# Side-chain replacements in a minibinder against an Akkermansia DUF5069 domain-containing protein

Target sequence: MMEEDWNDTFYDLFREAVGRYHEGHRNVDGFFTDQEIIFLSSIGCRTRELFDFVETYARTGEPSPTTVLLMAAARRDFFLTVQHGQFYQGKPVIGYDLPGFGDELCGLPYLPRLIAKARAKLVGSMGDDIIYCCENDRRFFRDHGNIHPADFLRVVWAAGDSDPKVYDYVRQRTLSVSSAVPDNEQT

Starting binder sequence: MSWDEYFLDKIRSHGLEDLADEVEEAYEESPDEYAAREAVYKTLVRYAEEHPEDRSFVLSVIRDYQMYV

Folding the sequences together gives this model.
Amino acid sequence: MMEEDWNDTFYDLFREAVGRYHEGHRNVDGFFTDQEIIFLSSIGCRTRELFDFVETYARTGEPSPTTVLLMAAARRDFFLTVQHGQFYQGKPVIGYDLPGFGDELCGLPYLPRLIAKARAKLVGSMGDDIIYCCENDRRFFRDHGNIHPADFLRVVWAAGDSDPKVYDYVRQRTLSVSSAVPDNEQT
Amino acid sequence: MSWDEYFLDKIRSHGLEDLADEVEEAYEESPDEYAAREAVYKTLVRYAEEHPEDRSFVLSVIRDYQMYV
């Protein structure tokens, strides 16, 4: 076993990177050292992916370093077990081709788009214009039982091609944190 | 300031008045909030594809948009 845990290395790198961002290093090109890039590649993490979370956290305070780590763990597990340590080589998924913000699954707007983003995150196929766990994704998670973004990745992974299984999870989470009879009708 | 004003100001300050006008129009012509968000997002992505010289900047706008919207 390695003398150090990859998640300690990742966590330390994220926090150090946030410091770099605050110091004025705002360009993903040249942001990470060669050794950092080698490490990120070993866990299936593209430099753009980490930089986008560093920038988002530095500017908005979300997602937390722990949440970023847990999402990275889900991606790393998929990368190592399903992709056998080989990066996705196909055409990137671009935001233009994602389901619309208002597209519904079982009456829930946004869920088809969120599932597509989660699959692209797991596969490592996100184009430069997509951030899994963006503000709108986090709003959805908060509104539906305070779903953890990394848990959602693992649910989507387990569901395979069955989007209704993902809906079932979202429904169950929503019900588990609400009272037996919600009083509010909300849009 | 509102996020609409922030993004339009960012685009215009960079000198891309035509893009800012397209984004504003896409937002204003949309029938609801979801359609507006999608129309703005697609406008930004299309512009980046059509104007390679501005792609890096427009991608930065797309990322900012996702941070707040």
């Amino acid at each position: 076993m390695m003398e150090e845990d990859w998640n300690d290395t990742f966590y330390d790198l994220f926090r150090e990177a946030v410091g770099r961002y605050h110091e004025g290093h705002r360009n993903v090109d040249g942001f990470f050292t060669d050794q950092e890039i080698i490490f990120l590649s070993s866990i299936g993490c593209r430099t753009r992916e980490l930089f986008d979370f560093v920038e988002t956290y530095a500017r908005t305070g979300e997602p937390s370093p722990t949440t970023v780590l847990l999402m990275a763990a889900a991606r790393r597990d998929f990368f190592l077990t399903v992709q056998h340590g080989q990066f996705y080589q196909g055409k990137p998924v671009i935001g233009y081709d994602l389901p619309g913000f208002g597209d519904e699954l079982c009456g829930l707007p946004y869920l088809p788009r969120l599932i597509a983003k989660a699959r692209a995150k797991l596969v490592g196929s996100m184009g430069d214009d997509i951030i899994y766990c963006c503000e709108n994704d986090r709003r959805f998670f908060r509104d539906h039982g305070n779903i953890h973004p990394a848990d959602f990745l693992r649910v989507v992974w387990a569901a395979g091609d069955s989007d209704p299984k993902v809906y079932d999870y979202v429904r169950q989470r929503t019900l588990s944190v609400s009272s037996a009879v919600p009083d509010n009708e909300q849009t | 300031m509102s996020w609409d004003e922030y993004f339009l100001d960012k685009i215009r300050s960079h000198g891309l008045e035509d893009l800012a006008d397209e984004v504003e129009e896409a937002y204003e012509e949309s029938p609801d909030e979801y359609a507006a968000r999608e129309a703005v997002y697609k406008t930004l992505v299309r512009y980046a594809e059509e104007h390679p010289e501005d792609r890096s900047f427009v991608l930065s706008v797309i990322r900012d948009y996702q941070m707040y919207v």

All structures and binding effects described here are computational predictions, not experimental measurements.

## Binder helices 1 and 4

The first candidate, p.Tyr6Met, changes a tyrosine in binder helix 1 that hydrogen-bonds to target Arg59. It ranks lower than its parent, the starting design. The complex cannot be modelled reliably, perhaps because methionine has neither the hydroxyl for that bond nor the ring that may support the binder's fold.

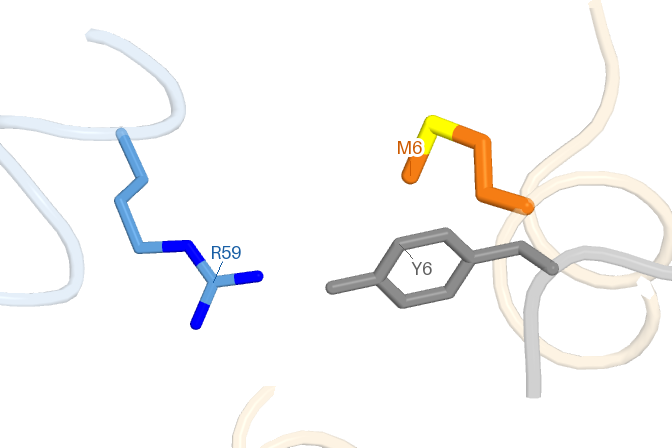
The p.Tyr6Met site beside target Arg59, with the old side chain in gray, the new one in orange and the target in blue. These views use one predicted model apiece and draw its polar contacts as dashes; the text goes by what most predictions agree on, which may be fewer bonds.

Near the end of helix 4, p.Tyr68Ile replaces a ring that rests against target Thr60. Predicted binding is weaker, and the binder's placement becomes uncertain. A shorter, β-branched side chain may cover this surface less well than a flat ring.

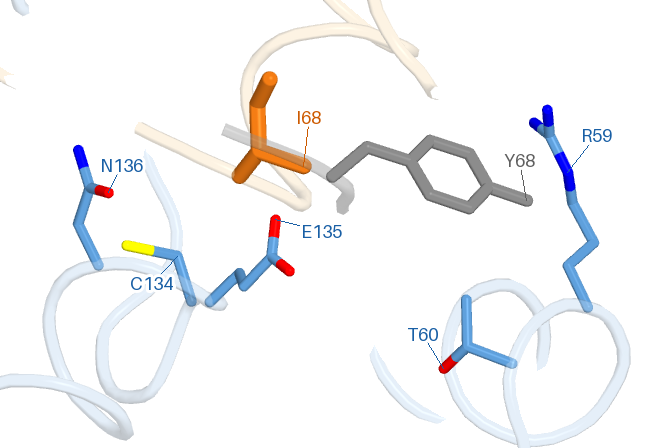
The p.Tyr68Ile site with target Arg59, Thr60, Cys134, Glu135 and Asn136.

Earlier in that helix, p.Leu59Thr alters a leucine lying against target Asp128 and Asp129. Computed binding is essentially unchanged, and the starting design remains the parent. Threonine touches the same aspartates, suggesting that a large hydrophobic group is not required here. Elsewhere, binder Glu38 gains a hydrogen bond to the target backbone, while binder Tyr6 and Gln66 each lose one.

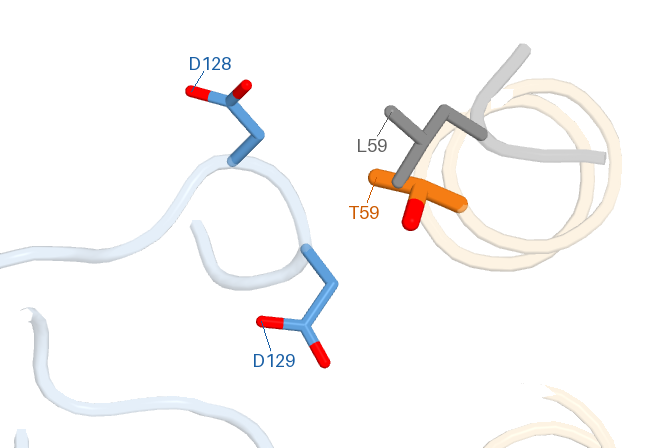
The p.Leu59Thr site with target Asp128 and Asp129.

## Helix 3 and the target loop around Phe101

In helix 3, p.Tyr34Ile removes a ring that contacts target Phe101, Gly102 and Pro109. The candidate ranks higher and becomes the parent. Isoleucine touches only Phe101, so a compact hydrophobic group may suit this loop better than a broad ring. Farther away, the backbone of binder Val69 gains a hydrogen bond to target Arg139, and binder Lys10 no longer sits near the similarly charged target Arg59.

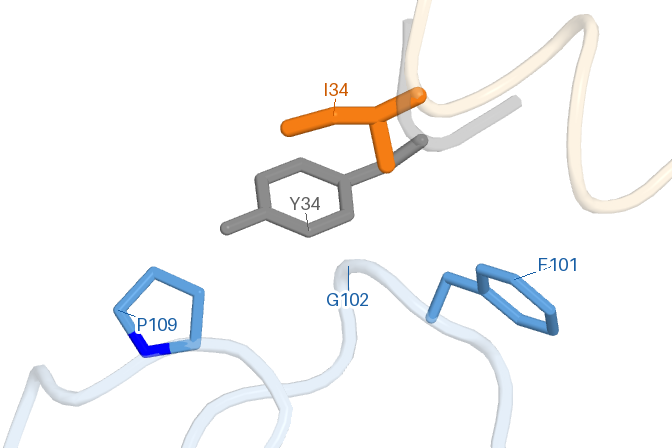
The p.Tyr34Ile site with target Phe101, Gly102 and Pro109.

The next candidate is p.Glu38Ile/p.Met67Lys. Binder Glu38 lies against target Gly100 and Phe101 and hydrogen-bonds to the Phe101 backbone, while binder Met67 contacts target Glu55, Thr56 and Arg59. Computed binding goes down sharply, leaving no dependable model of the complex. Isoleucine cannot form the side-chain hydrogen bond, and lysine would bring positive charge toward Arg59, but the two effects cannot be separated.

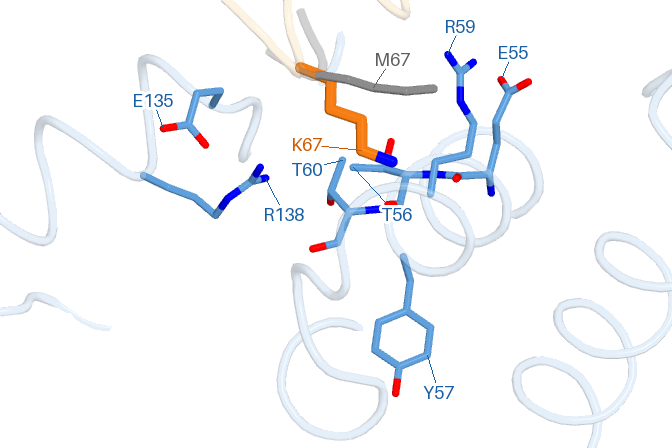
The p.Met67Lys replacement laid onto the parent's pose, near target Glu55, Thr56, Arg59 and Thr60.

With p.Ile34Tyr/p.Arg46Ile, tyrosine returns in place of the isoleucine touching target Phe101, and an arginine lying against target Tyr96 is replaced. This pair ranks far worse, and its position on the target is unresolved. The starting design docks with Tyr34, so losing the long arginine side chain plausibly contributes, although that replacement is not tested alone.

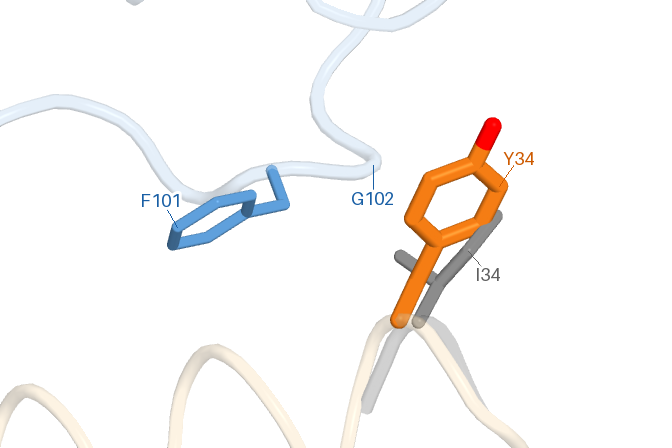
The p.Ile34Tyr site with target Phe101 and Gly102.

## Charged contacts of helices 3 and 4

Both helices change in p.Lys42Arg/p.Arg63Asn. Binder Lys42 rests on target Tyr96, and binder Arg63 forms salt bridges with target Asp52 and Glu55 but also lies near target Arg48. Predicted binding is much stronger, and both replacements are carried forward.

Arg42 keeps the Tyr96 contact and hydrogen-bonds to the backbone of target Tyr96 and Leu98, despite approaching the positive target Arg113. Asn63 hydrogen-bonds to Asp52. A guanidinium group is well suited to bridging backbone carbonyls, and a neutral amide avoids repulsion from Arg48. Either or both could account for the gain.

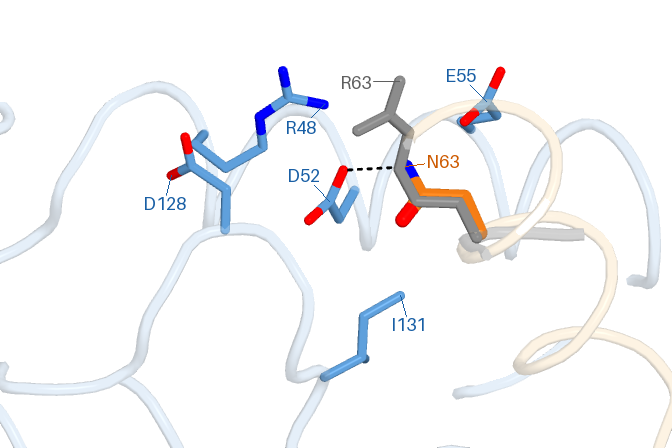
The p.Arg63Asn site with target Arg48, Asp52, Glu55, Asp128 and Ile131.

The replacement p.Arg55Glu reverses the charge of a helix 4 residue that forms a salt bridge with target Asp128. The candidate ranks far below the parent. Glu55 of the binder makes no consistent contact with the target, and the pose shifts: binder Tyr41 and Val45 lose their contacts with target Asp129, while binder Arg37 pairs with target Glu135. The new contacts apparently do not make up for presenting an acid to an acidic loop.

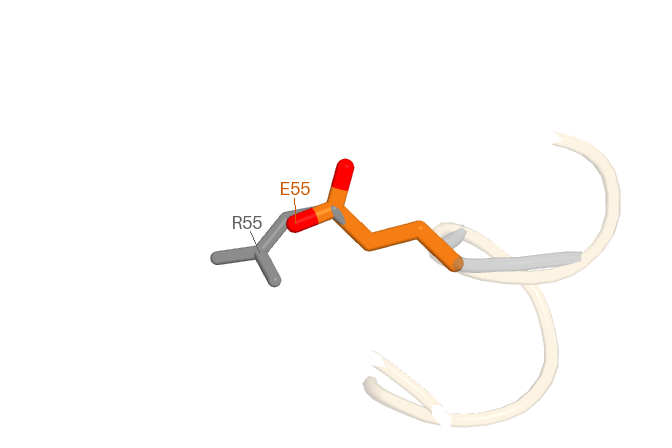
The p.Arg55Glu site with the parent laid onto the new pose, where no target residue is close enough to be drawn.

## Binder positions facing target Arg59 and Thr60

In the current parent, Tyr6 only grazes target Arg59, and p.Tyr6Ile exchanges it for a branched aliphatic residue. Computed binding falls steeply, and no reliable pose emerges. So slight a contact does not explain the loss. Since methionine also fares poorly, the tyrosine may help organize the binder itself.

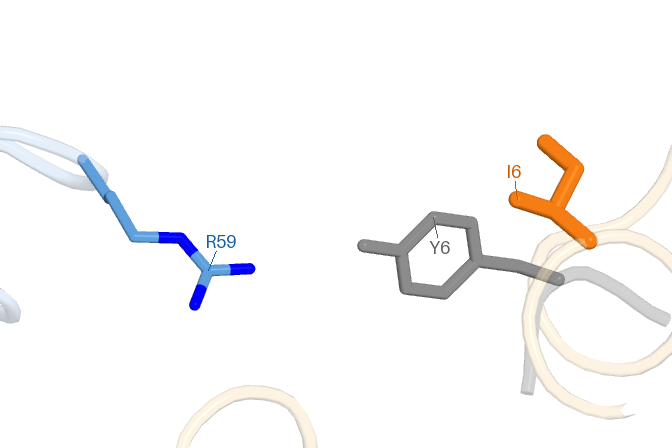
The p.Tyr6Ile site beside target Arg59.

At the C-terminus, p.Tyr68Arg/p.Val69Ala replaces the ring on target Thr60 and the valine whose backbone hydrogen-bonds to target Arg139. Predicted binding is much weaker. Arg68 sits near target Arg59, and Ala69 only brushes target Glu135 and Asn136. Charge repulsion and the lost terminal hydrogen bond may both contribute.

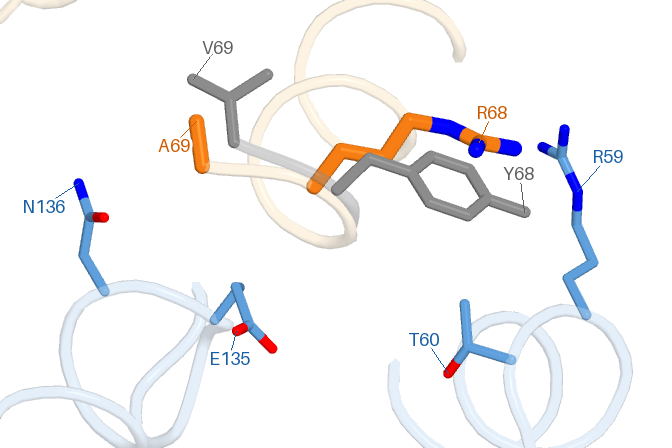
The p.Tyr68Arg/p.Val69Ala sites with target Arg59, Thr60, Glu135 and Asn136.

## The middle of helix 3

Binder Tyr41 lies against target Gly95 and hydrogen-bonds to the backbone of target Asp129. Its replacement, p.Tyr41Pro, ranks much lower, and the docking becomes uncertain. Proline removes both ring and hydroxyl and probably distorts the helix, so the result cannot be assigned to the lost contacts alone.

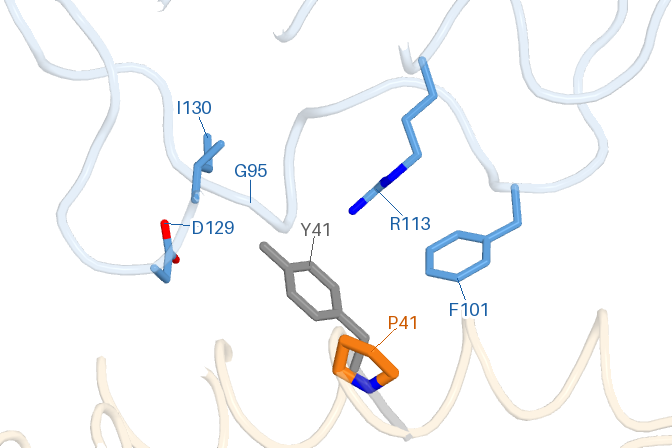
The p.Tyr41Pro replacement laid onto the parent's pose, with target Gly95, Phe101, Arg113, Asp129 and Ile130.

One turn earlier, p.Glu38Asp shortens the acid that touches target Gly100 and Phe101 and hydrogen-bonds to the Phe101 backbone. Computed binding goes up, making this candidate the parent. Aspartate keeps the contacts with both residues but not the hydrogen bond. No new interaction explains the gain, though a shorter, less flexible side chain may fit the loop more easily.

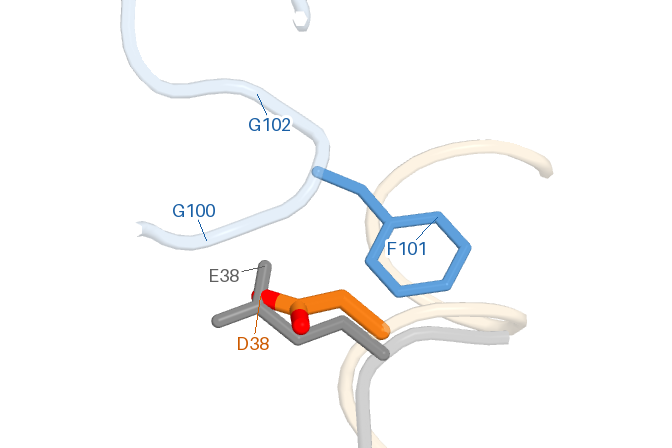
The p.Glu38Asp site with target Gly100, Phe101 and Gly102.

The replacement p.Arg42Trp puts an indole in place of the arginine that rests on target Tyr96 and bonds to the Tyr96 and Leu98 backbone. This candidate ranks far worse and cannot be placed with confidence. Tryptophan is probably too bulky and rigid here, and it cannot reproduce arginine's spread of hydrogen-bond donors.

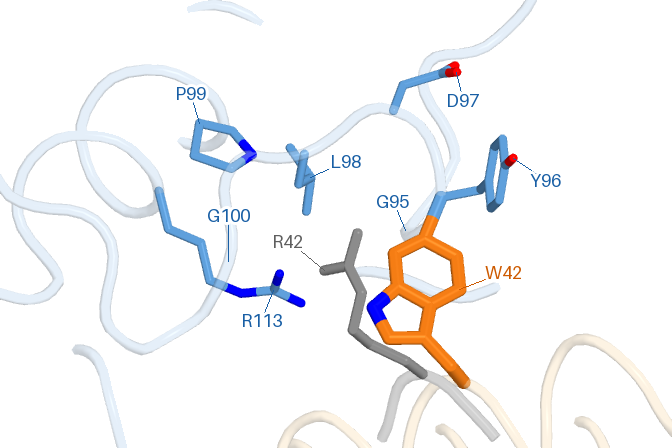
The p.Arg42Trp site with target Gly95 through Gly100 and Arg113.

## Helix 2 and the ends of helices 3 and 4

The candidate p.Glu28Arg/p.Tyr68Arg changes a helix 2 glutamate with no persistent target contact, along with the tyrosine on target Thr60. Predicted binding is weaker. Arg28 also makes no lasting contact, while Arg68 again lies near target Arg59. Together with the isoleucine result, this suggests a preference for the ring at position 68, although an indirect effect of Arg28 is not excluded.

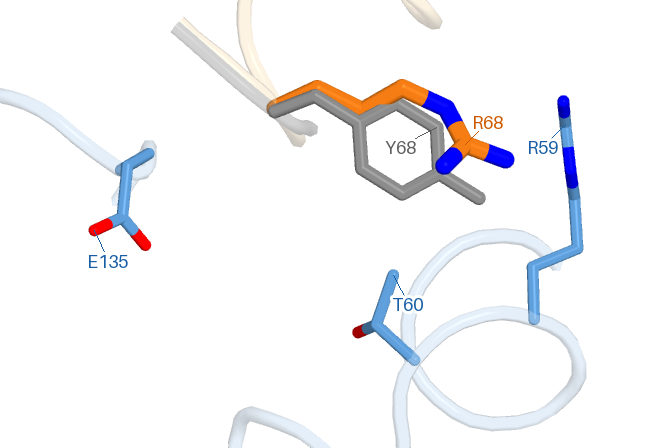
The p.Tyr68Arg site with target Arg59, Thr60 and Glu135.

Applied alone, p.Ile34Tyr restores the original residue where isoleucine touches target Phe101. It ranks lower than the parent. Tyrosine regains target Gly102 and Pro109, and binder Arg37 hydrogen-bonds to target Asn136, but binder Asp38 loses target Gly100 and binder Arg46 loses target Tyr96. The larger ring may keep helix 3 from seating as well, which would fit the earlier gain with isoleucine.

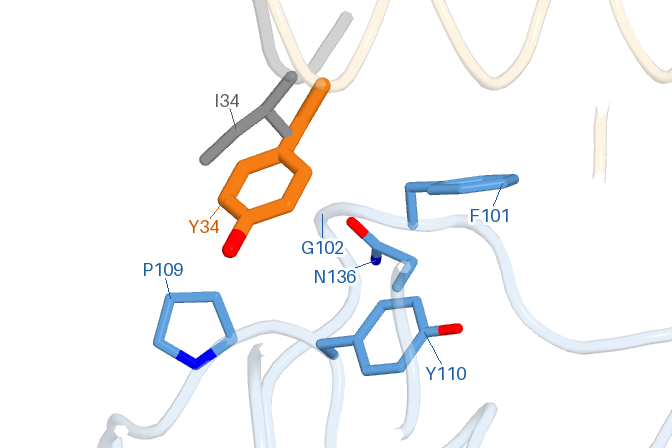
The p.Ile34Tyr site with target Phe101, Gly102, Pro109, Tyr110 and Asn136.

In helix 4, p.Gln66Leu replaces a glutamine that hydrogen-bonds to the backbone of target Asp129 and Ile131 and nestles against target Ile130, Ile131 and Cys134. Its own backbone bonds to that of target Glu135. Computed binding drops greatly, with no trustworthy pose. Leucine is similar in size but lacks the amide, and probably leaves polar backbone groups on the target without partners.

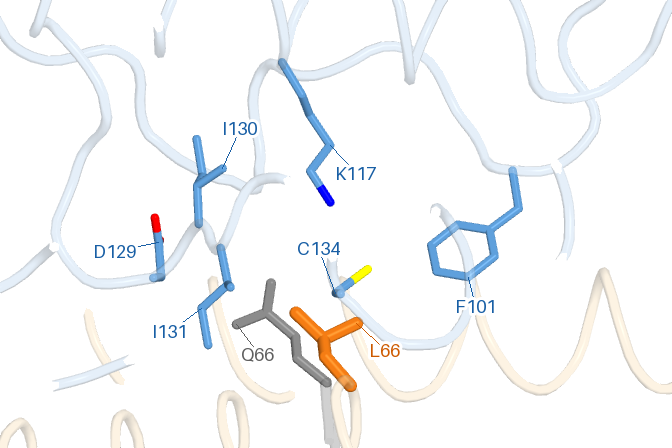
The p.Gln66Leu replacement laid onto the parent's pose, with target Asp129, Ile130, Ile131 and Cys134.

## The resulting interface

The best design carries p.Tyr34Ile/p.Glu38Asp/p.Lys42Arg/p.Arg63Asn. It ranks far higher than the starting design, and its interface is predicted with confidence.

Final binder sequence: MSWDEYFLDKIRSHGLEDLADEVEEAYEESPDEIAARDAVYRTLVRYAEEHPEDRSFVLSVINDYQMYV

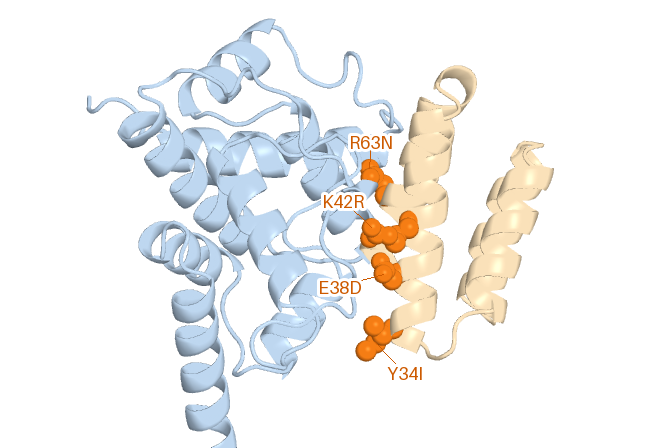
The whole final complex, with the target in pale blue, the binder in pale orange and the side chains that differ from the start as orange spheres.

The predictions favor an interface carried by binder helices 3 and 4. Against the target loop around Phe101, they prefer compact side chains: isoleucine at binder position 34 and aspartate at 38. They also favor polar groups that reach exposed target backbone, namely Arg42 toward target Tyr96 and Leu98, Tyr41 toward target Asp129, and Gln66 toward target Asp129 and Ile131.

Along helix 4, the favored design has a positive residue at 55 opposite target Asp128, while position 59 accepts leucine or threonine. Neutral Asn63 bonds to target Asp52 and Glu55, though its benefit is seen only together with Arg42. The predictions also support keeping binder Tyr68 against target Thr60 and Tyr6 in helix 1. Binder Arg46, Met67 and Val69 are reasonable to retain, on evidence from paired replacements only.

The changes to avoid, by these predictions, are an acid facing target Asp128, proline within helix 3, a bulky ring at binder position 42, aliphatic substitutes for Tyr6, Gln66 or Tyr68, and probably added positive charge beside target Arg59.